Binding changes in a minibinder against a DUF1439 protein

The target is a DUF1439 domain-containing protein from Oceanospirillaceae.

Target sequence: MKHLLLGLLMLTPWANAYDMVVTEEQIQTTLNQRLPFARQSQFMTLTIERADIDLQGQGNRVGMANDFILTTTVGLQSRGTITAEGDVRFDDAEDSFYIDNPQVIDVDIEGIPPMYRNSVIKLAQQTLAPAISGQPVYTLTDDGEQKLAKMLLKEMTISEDEVVLVFSPF

Starting binder sequence: SINPKAVLEIFALLFGPALKLMGSRELRRAFAIDFFDFFFPPASEEELEEYKREADEYLDEFDAEQ

Folding the sequences together gives this model.
Amino acid sequence: MKHLLLGLLMLTPWANAYDMVVTEEQIQTTLNQRLPFARQSQFMTLTIERADIDLQGQGNRVGMANDFILTTTVGLQSRGTITAEGDVRFDDAEDSFYIDNPQVIDVDIEGIPPMYRNSVIKLAQQTLAPAISGQPVYTLTDDGEQKLAKMLLKEMTISEDEVVLVFSPF
Amino acid sequence: SINPKAVLEIFALLFGPALKLMGSRELRRAFAIDFFDFFFPPASEEELEEYKREADEYLDEFDAEQ
């Protein structure tokens, strides 16, 4: 009797794929814990004060809107905004979601005329790419459901405000 | 490849006021080279030397305007 009941449980609940949802809000909260992000040189500091994530619901695309401050050792500063896009990837070894190939779409820097746009985009790209792609935007926890997900992940999709993870025991 | 003159124009727009507060040409030169290295790291020694030449040319103009 007990073994027949266990067999039925194993057949019904474990034969189906499992879905887990990571919301845009959860990803945003994780990102906010790492802000402000700063990169320094001998004379300058670039600080990313805000980074807003936008799950775009088309393939694995994600948008980012960033506010930054560029300061000098003598205390002068400039502010600006960066709009970027990238592809979400799951890294199975780290159980983490990354943004690959971040591309700066637009930059607005206080005091810089529009004729310099291409050069400013390249400048932002060189600085922003390591900050975005070098850190995960979300890491699965060791909680029971997420721990099982780490072992069984089969596919990932992105909708307008969530990442859907599909798991299969096989 | 990048255009070093265009990069130095951005540098001047961002940091011209900061350069006026720095007390020596040696510091201003180091700052200009630091800006190149931070945003547009040279791919070769030849490219680095081009950055240095362009920075020196810019600072010659900057110092003449003081």
């Amino acid at each position: 009797m007990k073994h027949l009941l266990l067999g039925l449980l194993m057949l019904t609940p474990w034969a189906n794929a499992y879905d887990m949802v990571v919301t845009e809000e959860q990803i945003q909260t994780t990102l906010n814990q790492r802000l402000p992000f700063a990169r320094q040189s001998q004379f300058m500091t670039l600080t990313i004060e805000r980074a807003d994530i936008d799950l775009q619901g088309q393939g694995n695309r994600v948008g980012m809107a960033n506010d930054f401050i560029l300061t000098t050792t003598v205390g002068l500063q400039s502010r600006g905004t960066i709009t970027a896009e990238g592809d979400v990837r799951f890294d199975d070894a780290e159980d983490s979601f990354y943004i690959d190939n971040p591309q700066v779409i637009d930059v607005d820097i206080e005091g810089i005329p529009p004729m310099y746009r291409n050069s400013v985009i390249k400048l932002a790209q060189q600085t922003l790419a390591p900050a975005i792609s070098g850190q995960p935007v979300y890491t699965l926890t060791d909680d029971g459901e997420q721990k099982l997900a780490k072992m069984l992940l089969k596919e990932m999709t992105i909708s307008e405000d969530e990442v859907v993870l599909v798991f299969s025991p096989f | 490849s990048i255009n070093p003159k265009a990069v130095l124009e951005i540098f001047a727009l961002l940091f011209g006021p900061a350069l006026k507060l720095m007390g020596s040409r040696e510091l201003r030169r180091a700052f200009a080279i630091d800006f190149f290295d931070f945003f547009f790291p040279p791919a070769s020694e030849e490219e680095l030397e081009e950055y240095k030449r362009e920075a020196d040319e810019y600072l010659d103009e900057f110092d003449a305007e003081q």

All structures and binding outcomes here are computer predictions, and none has been measured.

1. Explain whether the A18E/F40Y/Y51F candidate gains or loses affinity compared with the starting binder. Result: It gains predicted affinity. In helix 1, A18 only grazes target T72, V74 and L76, whereas the longer glutamate rests against L76. Y40 keeps the old phenylalanine's contact with target L123 and adds Q126, a plausible partner for a more polar ring. Binder I2 also gains target L123, and binder D34 a hydrogen bond to the backbone of target Q42. Position 51 makes no lasting contact. No single change can be credited, and all three pass into the parent sequence, the best design so far.

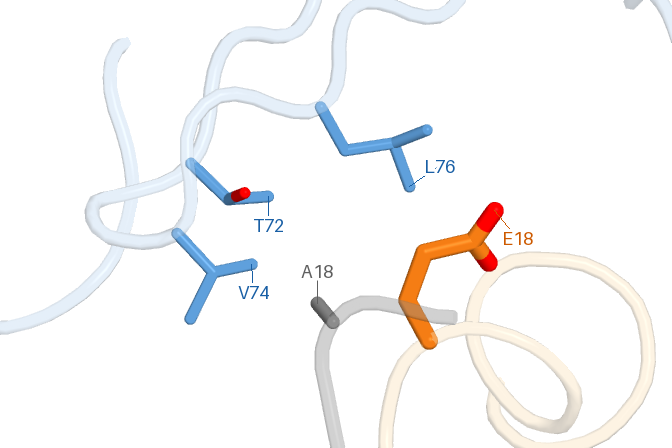
A18E beside target T72, V74 and L76, with the old side chain gray, the new one orange and target residues blue. Throughout, dashed lines are the polar contacts of just the one model drawn; a bond that most other predictions lack is treated as absent in the text.

2. With L14F/F15Y/D34R, is binding tightened or loosened? Result: Greatly loosened, by the look of the prediction, and the parent sequence stays. In the parent, L14 touches target I112, F15 lies against target M44, L70 and T72, and D34 hydrogen-bonds to target S41 and the backbone of Q42 and F43. The candidate cannot be placed reliably, so its contacts are unknown. Arginine may be unable to replace aspartate as a hydrogen-bond acceptor, and the larger side chains may crowd the interface.

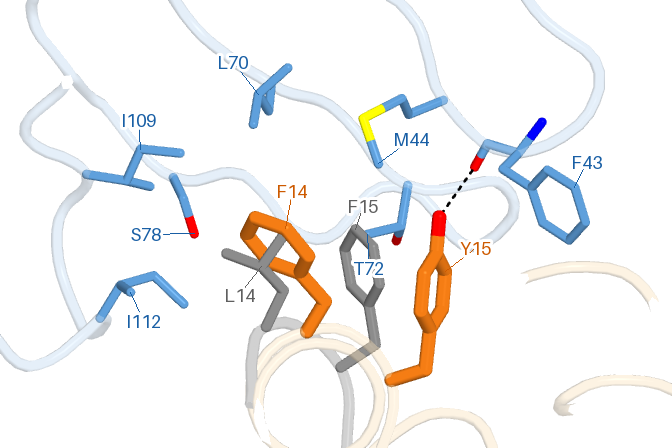
L14F and F15Y with target F43, M44, L70, T72, S78, I109 and I112.

3. Describe the predicted binding consequence of I10F/E18L/F39V. Result: Decline. The binder shifts, and position 10 leaves target S119 and V120 for L123, A124 and T127. L18 touches target T72 as well as L76. Where F39 reaches target M44, L70, L123 and T127, the small valine only brushes T127, L128 and A131. Losing that ring may outweigh the new contacts, and the changes are dropped.

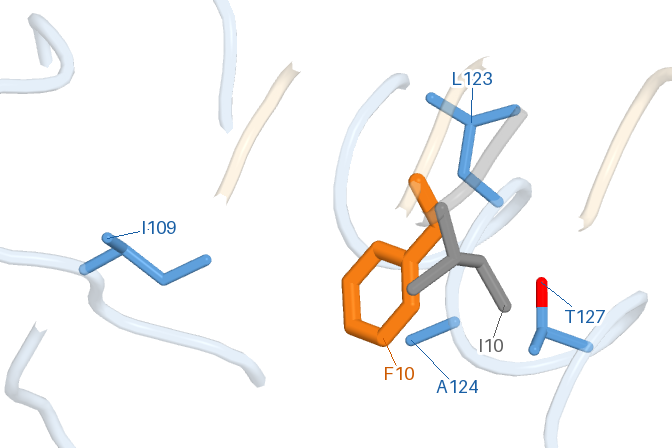
I10F near target I109, L123, A124 and T127, with the old binder laid onto the new pose.

4. Suppose I2V/E9M/F15Y is introduced. What happens to binding? Result: It is predicted to weaken sharply, so the parent sequence stands. V2 keeps target L123 but loses S119 and K122, while M9 meets target Y116 just as glutamate does. Y15 retains target T72 but gives up M44 and L70, which suggests that its hydroxyl is unwelcome among these nonpolar side chains.

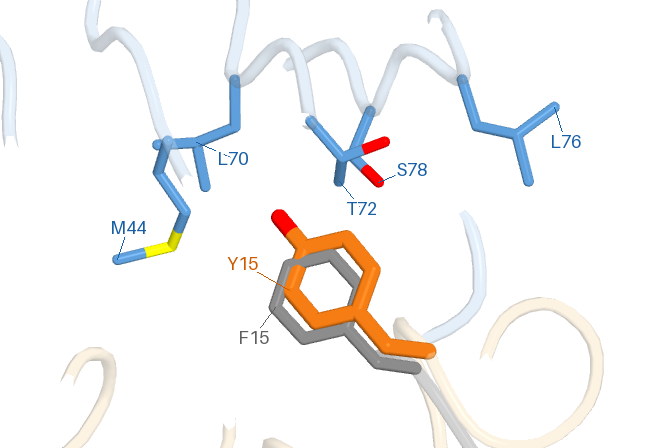
F15Y among target M44, L70, T72, L76 and S78.

5. Does E18W/F35Y leave binding intact? Result: No, it severely impairs predicted binding and is discarded. W18 spreads from target L76 onto T72 and V74, and Y35 still meets target M44, but binder I2 and F39 both lose target L123. The contacts do not fully explain so large a loss; the bulky indole or a hydroxyl beside methionine may fit poorly.

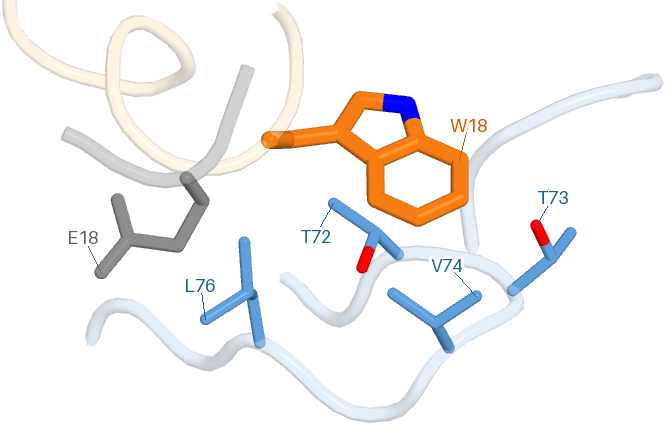
E18W beside target T72, T73, V74 and L76.

6. State how S1Q/A55V alters the interaction with the target. Result: It leaves the modelled interaction essentially unaltered. Binder residue 1 only skims target K122 as either serine or glutamine, and position 55 in helix 3 has no persistent contact in either form. Both seem too peripheral to matter here, and neither change is kept.

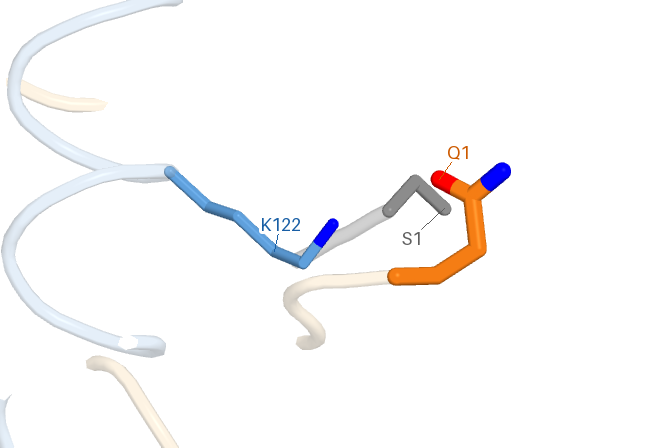
S1Q near target K122.

7. Explain whether E9Y/E18I/F35I gains or loses affinity compared with the parent sequence. Result: It loses a great deal of predicted affinity and is set aside. The original residues contact target Y116, L76 and M44, respectively, but there is no dependable structure for their replacements. Isoleucine branches close to the backbone and may be a poor substitute for the flat F35 ring, though that is conjecture.

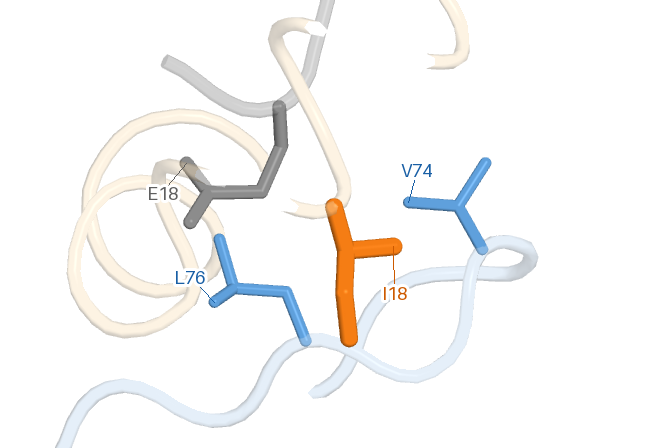
E18I near target V74 and L76, with the candidate laid onto the earlier design's pose.

8. With I2V/L13V/E18L, is binding tightened or loosened? Result: Seemingly neither, in the prediction, so the parent sequence is retained. V13 preserves leucine's contacts with target I112, P113 and Y116, and V2 holds target K122 and L123 while losing S119. L18 adds target T72 and V74 to L76 without a net benefit. This tolerance points suspicion away from I2V in candidate 4 and E18L in candidate 3.

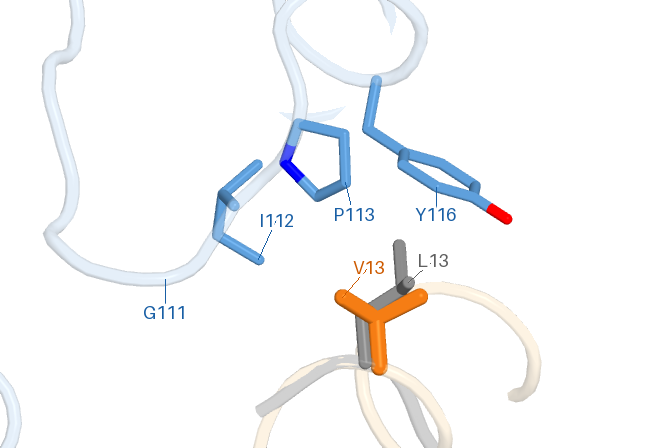
L13V with target G111, I112, P113 and Y116.

9. Describe the predicted binding consequence of I2V/F31A. Result: None. V2 again keeps target K122 and L123. In helix 2, F31 touches target F43, M44 and T72, while alanine reaches only F43. Binder L13 also loses target P113, and binder F15 loses target L70. With binding computed to be about the same, the F31 ring appears dispensable in this pose, but the parent sequence is unchanged.

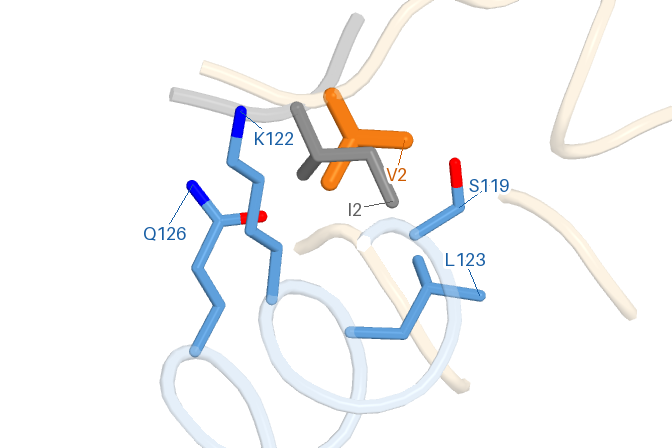
I2V with target S119, K122, L123 and Q126.

10. Suppose I10V/L14D is introduced into helix 1. What happens to binding? Result: It is expected to weaken greatly, and the pair is rejected. V10 keeps target V120 and trades S119 for L123. D14 exchanges leucine's nonpolar contact with target I112 for a hydrogen bond to target S78. Removing water from a carboxylate is costly, and the new bond probably does not repay it.

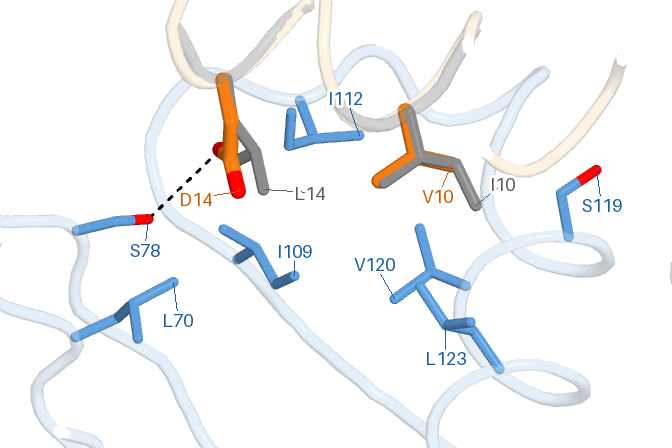
I10V and L14D with target L70, S78, I109, I112, S119, V120 and L123.

11. Does E18I/L27Y/D34E leave binding intact? Result: No, computed binding is badly impaired, and the parent sequence remains. E34 preserves aspartate's hydrogen bonds to target S41, Q42 and F43, Y27 stays on target F43, and I18 adds target T72 to L76. However, binder M22 loses target F43, and binder F31 loses target T72. The larger residues at 27 and 34 may disturb the fit around this target loop even though its hydrogen bonds survive.

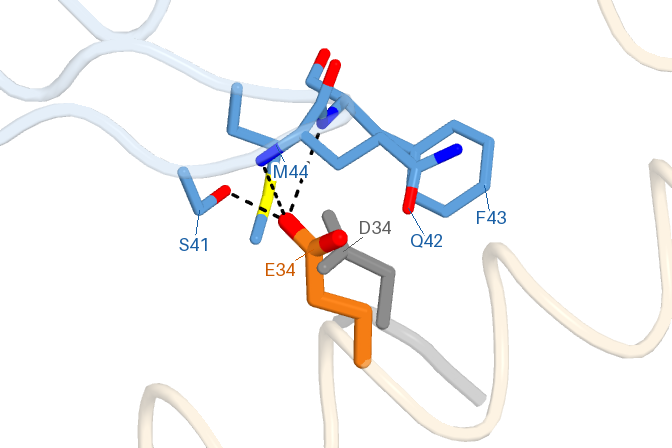
D34E beside target S41, Q42, F43 and M44.

12. State how I10M/F35L alters the interaction. Result: The predicted interaction is much diminished, so neither change is adopted. M10 adds target L123 to S119 and V120, and L35 still touches target M44. Their neighbours fare worse: binder I2, L13 and F31 lose target L123, P113 and M44, respectively. Together with candidates 5 and 7, this suggests that position 35 prefers phenylalanine, although it never changes alone.

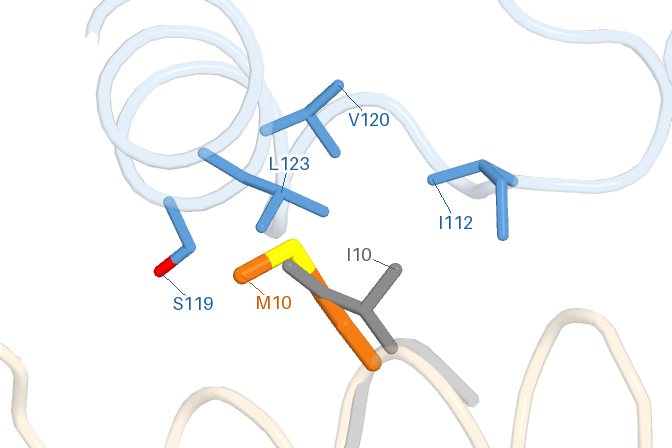
I10M with target I112, S119, V120 and L123.

13. Explain whether E9F/L13G/F31Y gains or loses affinity compared with the parent sequence. Result: It loses predicted affinity and is not carried forward. F9 stays against target Y116. Y31 trades target M44 for V74 and a hydrogen bond to T73, while binder F38 and F39 also lose target M44. G13 gives up leucine's contacts with target I112, P113 and Y116, scarcely reaching G111. Glycine also tends to destabilize helices, making it a plausible contributor.

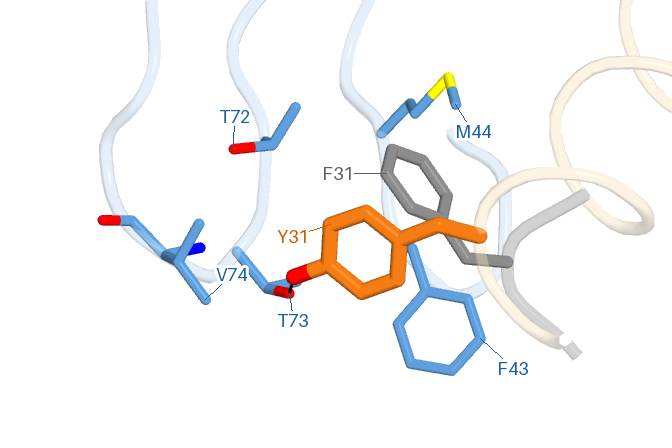
F31Y with target F43, M44, T72, T73 and V74.

14. With S1Y/E18Q, is binding tightened or loosened? Result: Seemingly neither, as modelled, and the parent sequence holds. Y1 has the same glancing contact with target K122 as serine. Q18 keeps target L76 and adds a hydrogen bond to T72. Since glutamine and leucine both appear in neutral candidates, a negative charge at binder position 18 seems unnecessary.

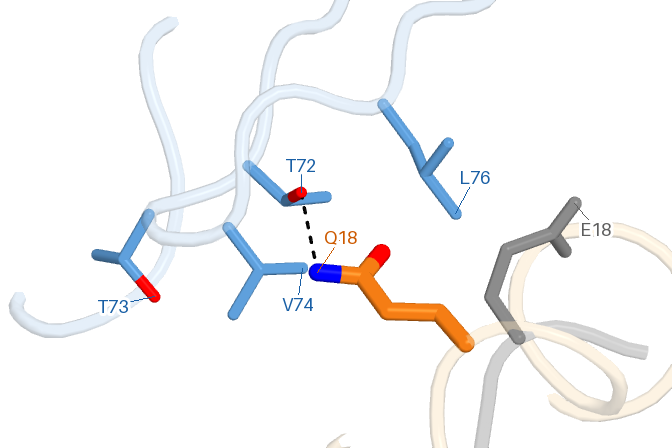
E18Q beside target T72, T73, V74 and L76.

15. Describe the predicted binding consequence of I10F/P42D. Result: Improvement. As in candidate 3, the binder shifts and position 10 moves from target S119 and V120 to L123, A124 and T127. Binder A6, V7 and E9 gain target Q126, T127 and L123, respectively, while binder I2 loses target L123 and binder L13 loses target P113 and Y116. Binder loop position 42 has no stable contact before or after, so the likelier cause is the broad F10 ring seating helix 1 along the target helix. Unlike candidate 3, this one retains F39, which may explain the different outcome. Both changes enter the parent sequence.

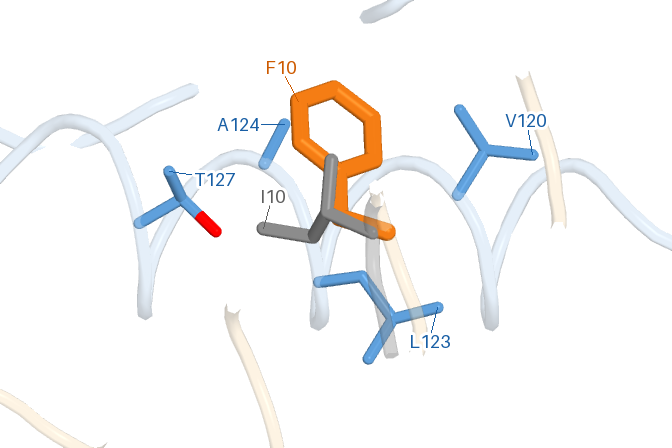
I10F near target V120, L123, A124 and T127, with the old binder laid onto the new pose.

16. Suppose A6V/A30W is introduced into this parent sequence. What happens to binding? Result: It is predicted to weaken substantially, so both alanines stay. V6 still meets target Q126 and W30 still meets target F43, but binder F39 loses target T127. The added bulk finds no new partner and may instead hold closely fitted surfaces apart.

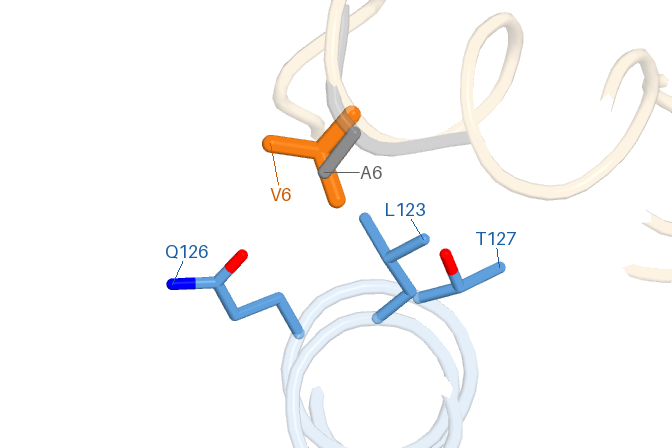
A6V with target L123, Q126 and T127.

17. Does I2M/V7E/L13Q leave binding intact? Result: No, it impairs modelled binding and is dropped. M2 has no regular partner, and E7 loses valine's contact with target T127. Q13 leaves target I112 and V120 for P113 and a hydrogen bond to Y116. The binder shifts again, with F10 moving off target L123 onto Y116 and S119. Polar residues at 7 and 13 seem to undo the seating gained in candidate 15.

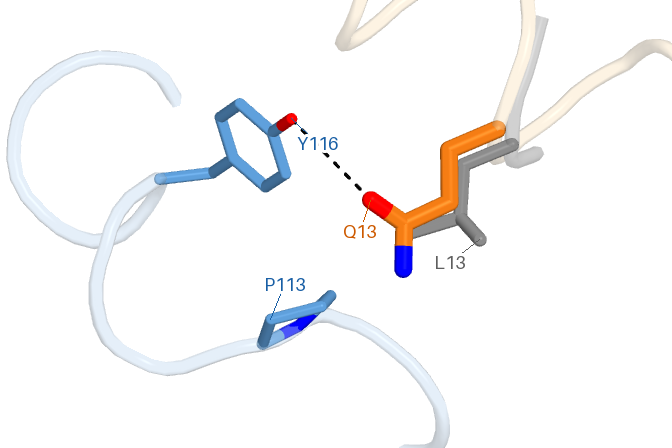
L13Q near target P113 and Y116, with the old binder laid onto the new pose.

18. State how A6S/L21F/F31A alters the interaction. Result: The computed interaction is greatly diminished, and the parent sequence is kept. S6 retains target Q126 and adds a backbone hydrogen bond with T127. However, F21 lacks leucine's faint contact with target L76, A31 only grazes target F43 and M44, and binder E18 loses target T72 and V74, including its hydrogen bond. F31A is tolerated in candidate 9, so either the shifted pose needs the ring more or the accompanying changes do the harm.

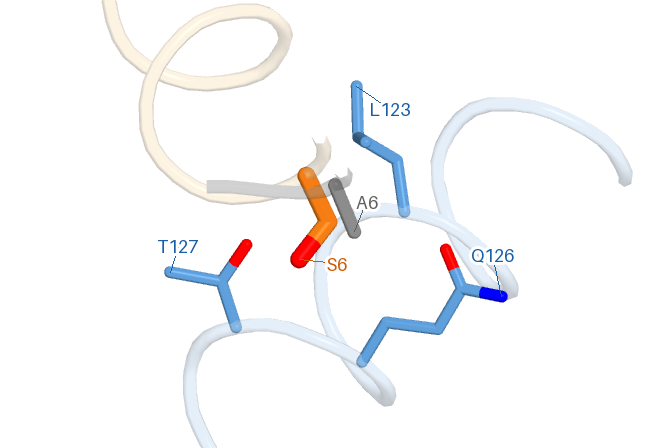
A6S with target L123, Q126 and T127.

19. Explain whether S1I/F35I/F38Q gains or loses affinity compared with the parent sequence. Result: It loses predicted affinity heavily and is rejected. In the parent, S1 hardly reaches target P130, F35 meets target M44, and F38 nestles among target R39, S41, M44 and L46. No trustworthy placement emerges for the candidate, but removing both rings from helix 2 probably strips nonpolar cover from target M44 and L46.

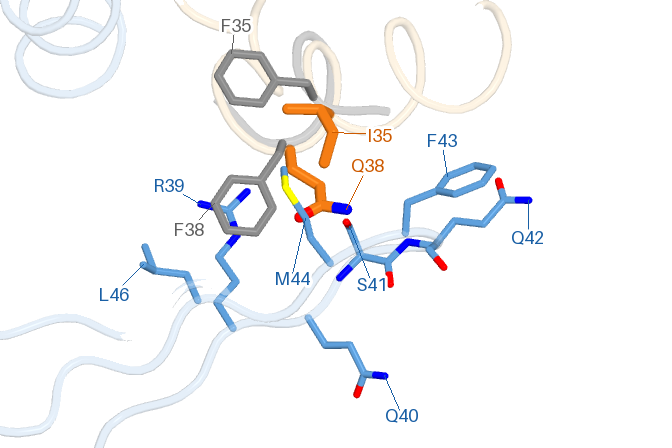
F38Q and F35I near target R39, S41, M44 and L46, with the candidate laid onto the earlier design's pose.

The best design overall is candidate 15, which differs from the start by I10F/A18E/F40Y/P42D/Y51F. It is predicted to bind far better than the starting binder, and its interface is modelled with confidence.

Final binder sequence: SINPKAVLEFFALLFGPELKLMGSRELRRAFAIDFFDFFYPDASEEELEEFKREADEYLDEFDAEQ

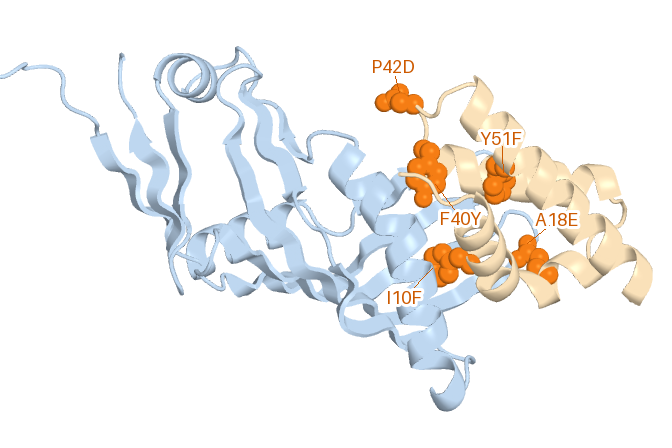
The whole final complex, with the target pale blue, the binder pale orange and side chains that differ from the start as orange spheres.

Along the target helix, the predictions favor binder F10 against L123, A124 and T127, supported by a small A6 and nonpolar V7 and L13. Binder F39 covers target T127, L128 and A131, and binder Y40 hydrogen-bonds to the T127 backbone. On the target strands, they favor binder F15 against M44, L70 and T72, and a medium-length side chain at 18 beside L76, where glutamate, glutamine and leucine appear comparable in the earlier pose. Around the target loop and the adjoining M44, they favor the binder's F35 and F38 rings, a small A30, and the short acceptor D34 bonded to target S41 and the backbone of Q42 and F43.

The predictions disfavor candidates that add hydroxyls at binder positions 15 or 35, charge at 7 or 14, bulk at 6, 27, 30 or 34, or glycine or glutamine at 13, as well as those that remove the rings at 35, 38 or 39. Because every candidate combines changes, each of these preferences is an inference. Overall, close nonpolar fit appears to count for more in predicted binding than an extra hydrogen bond.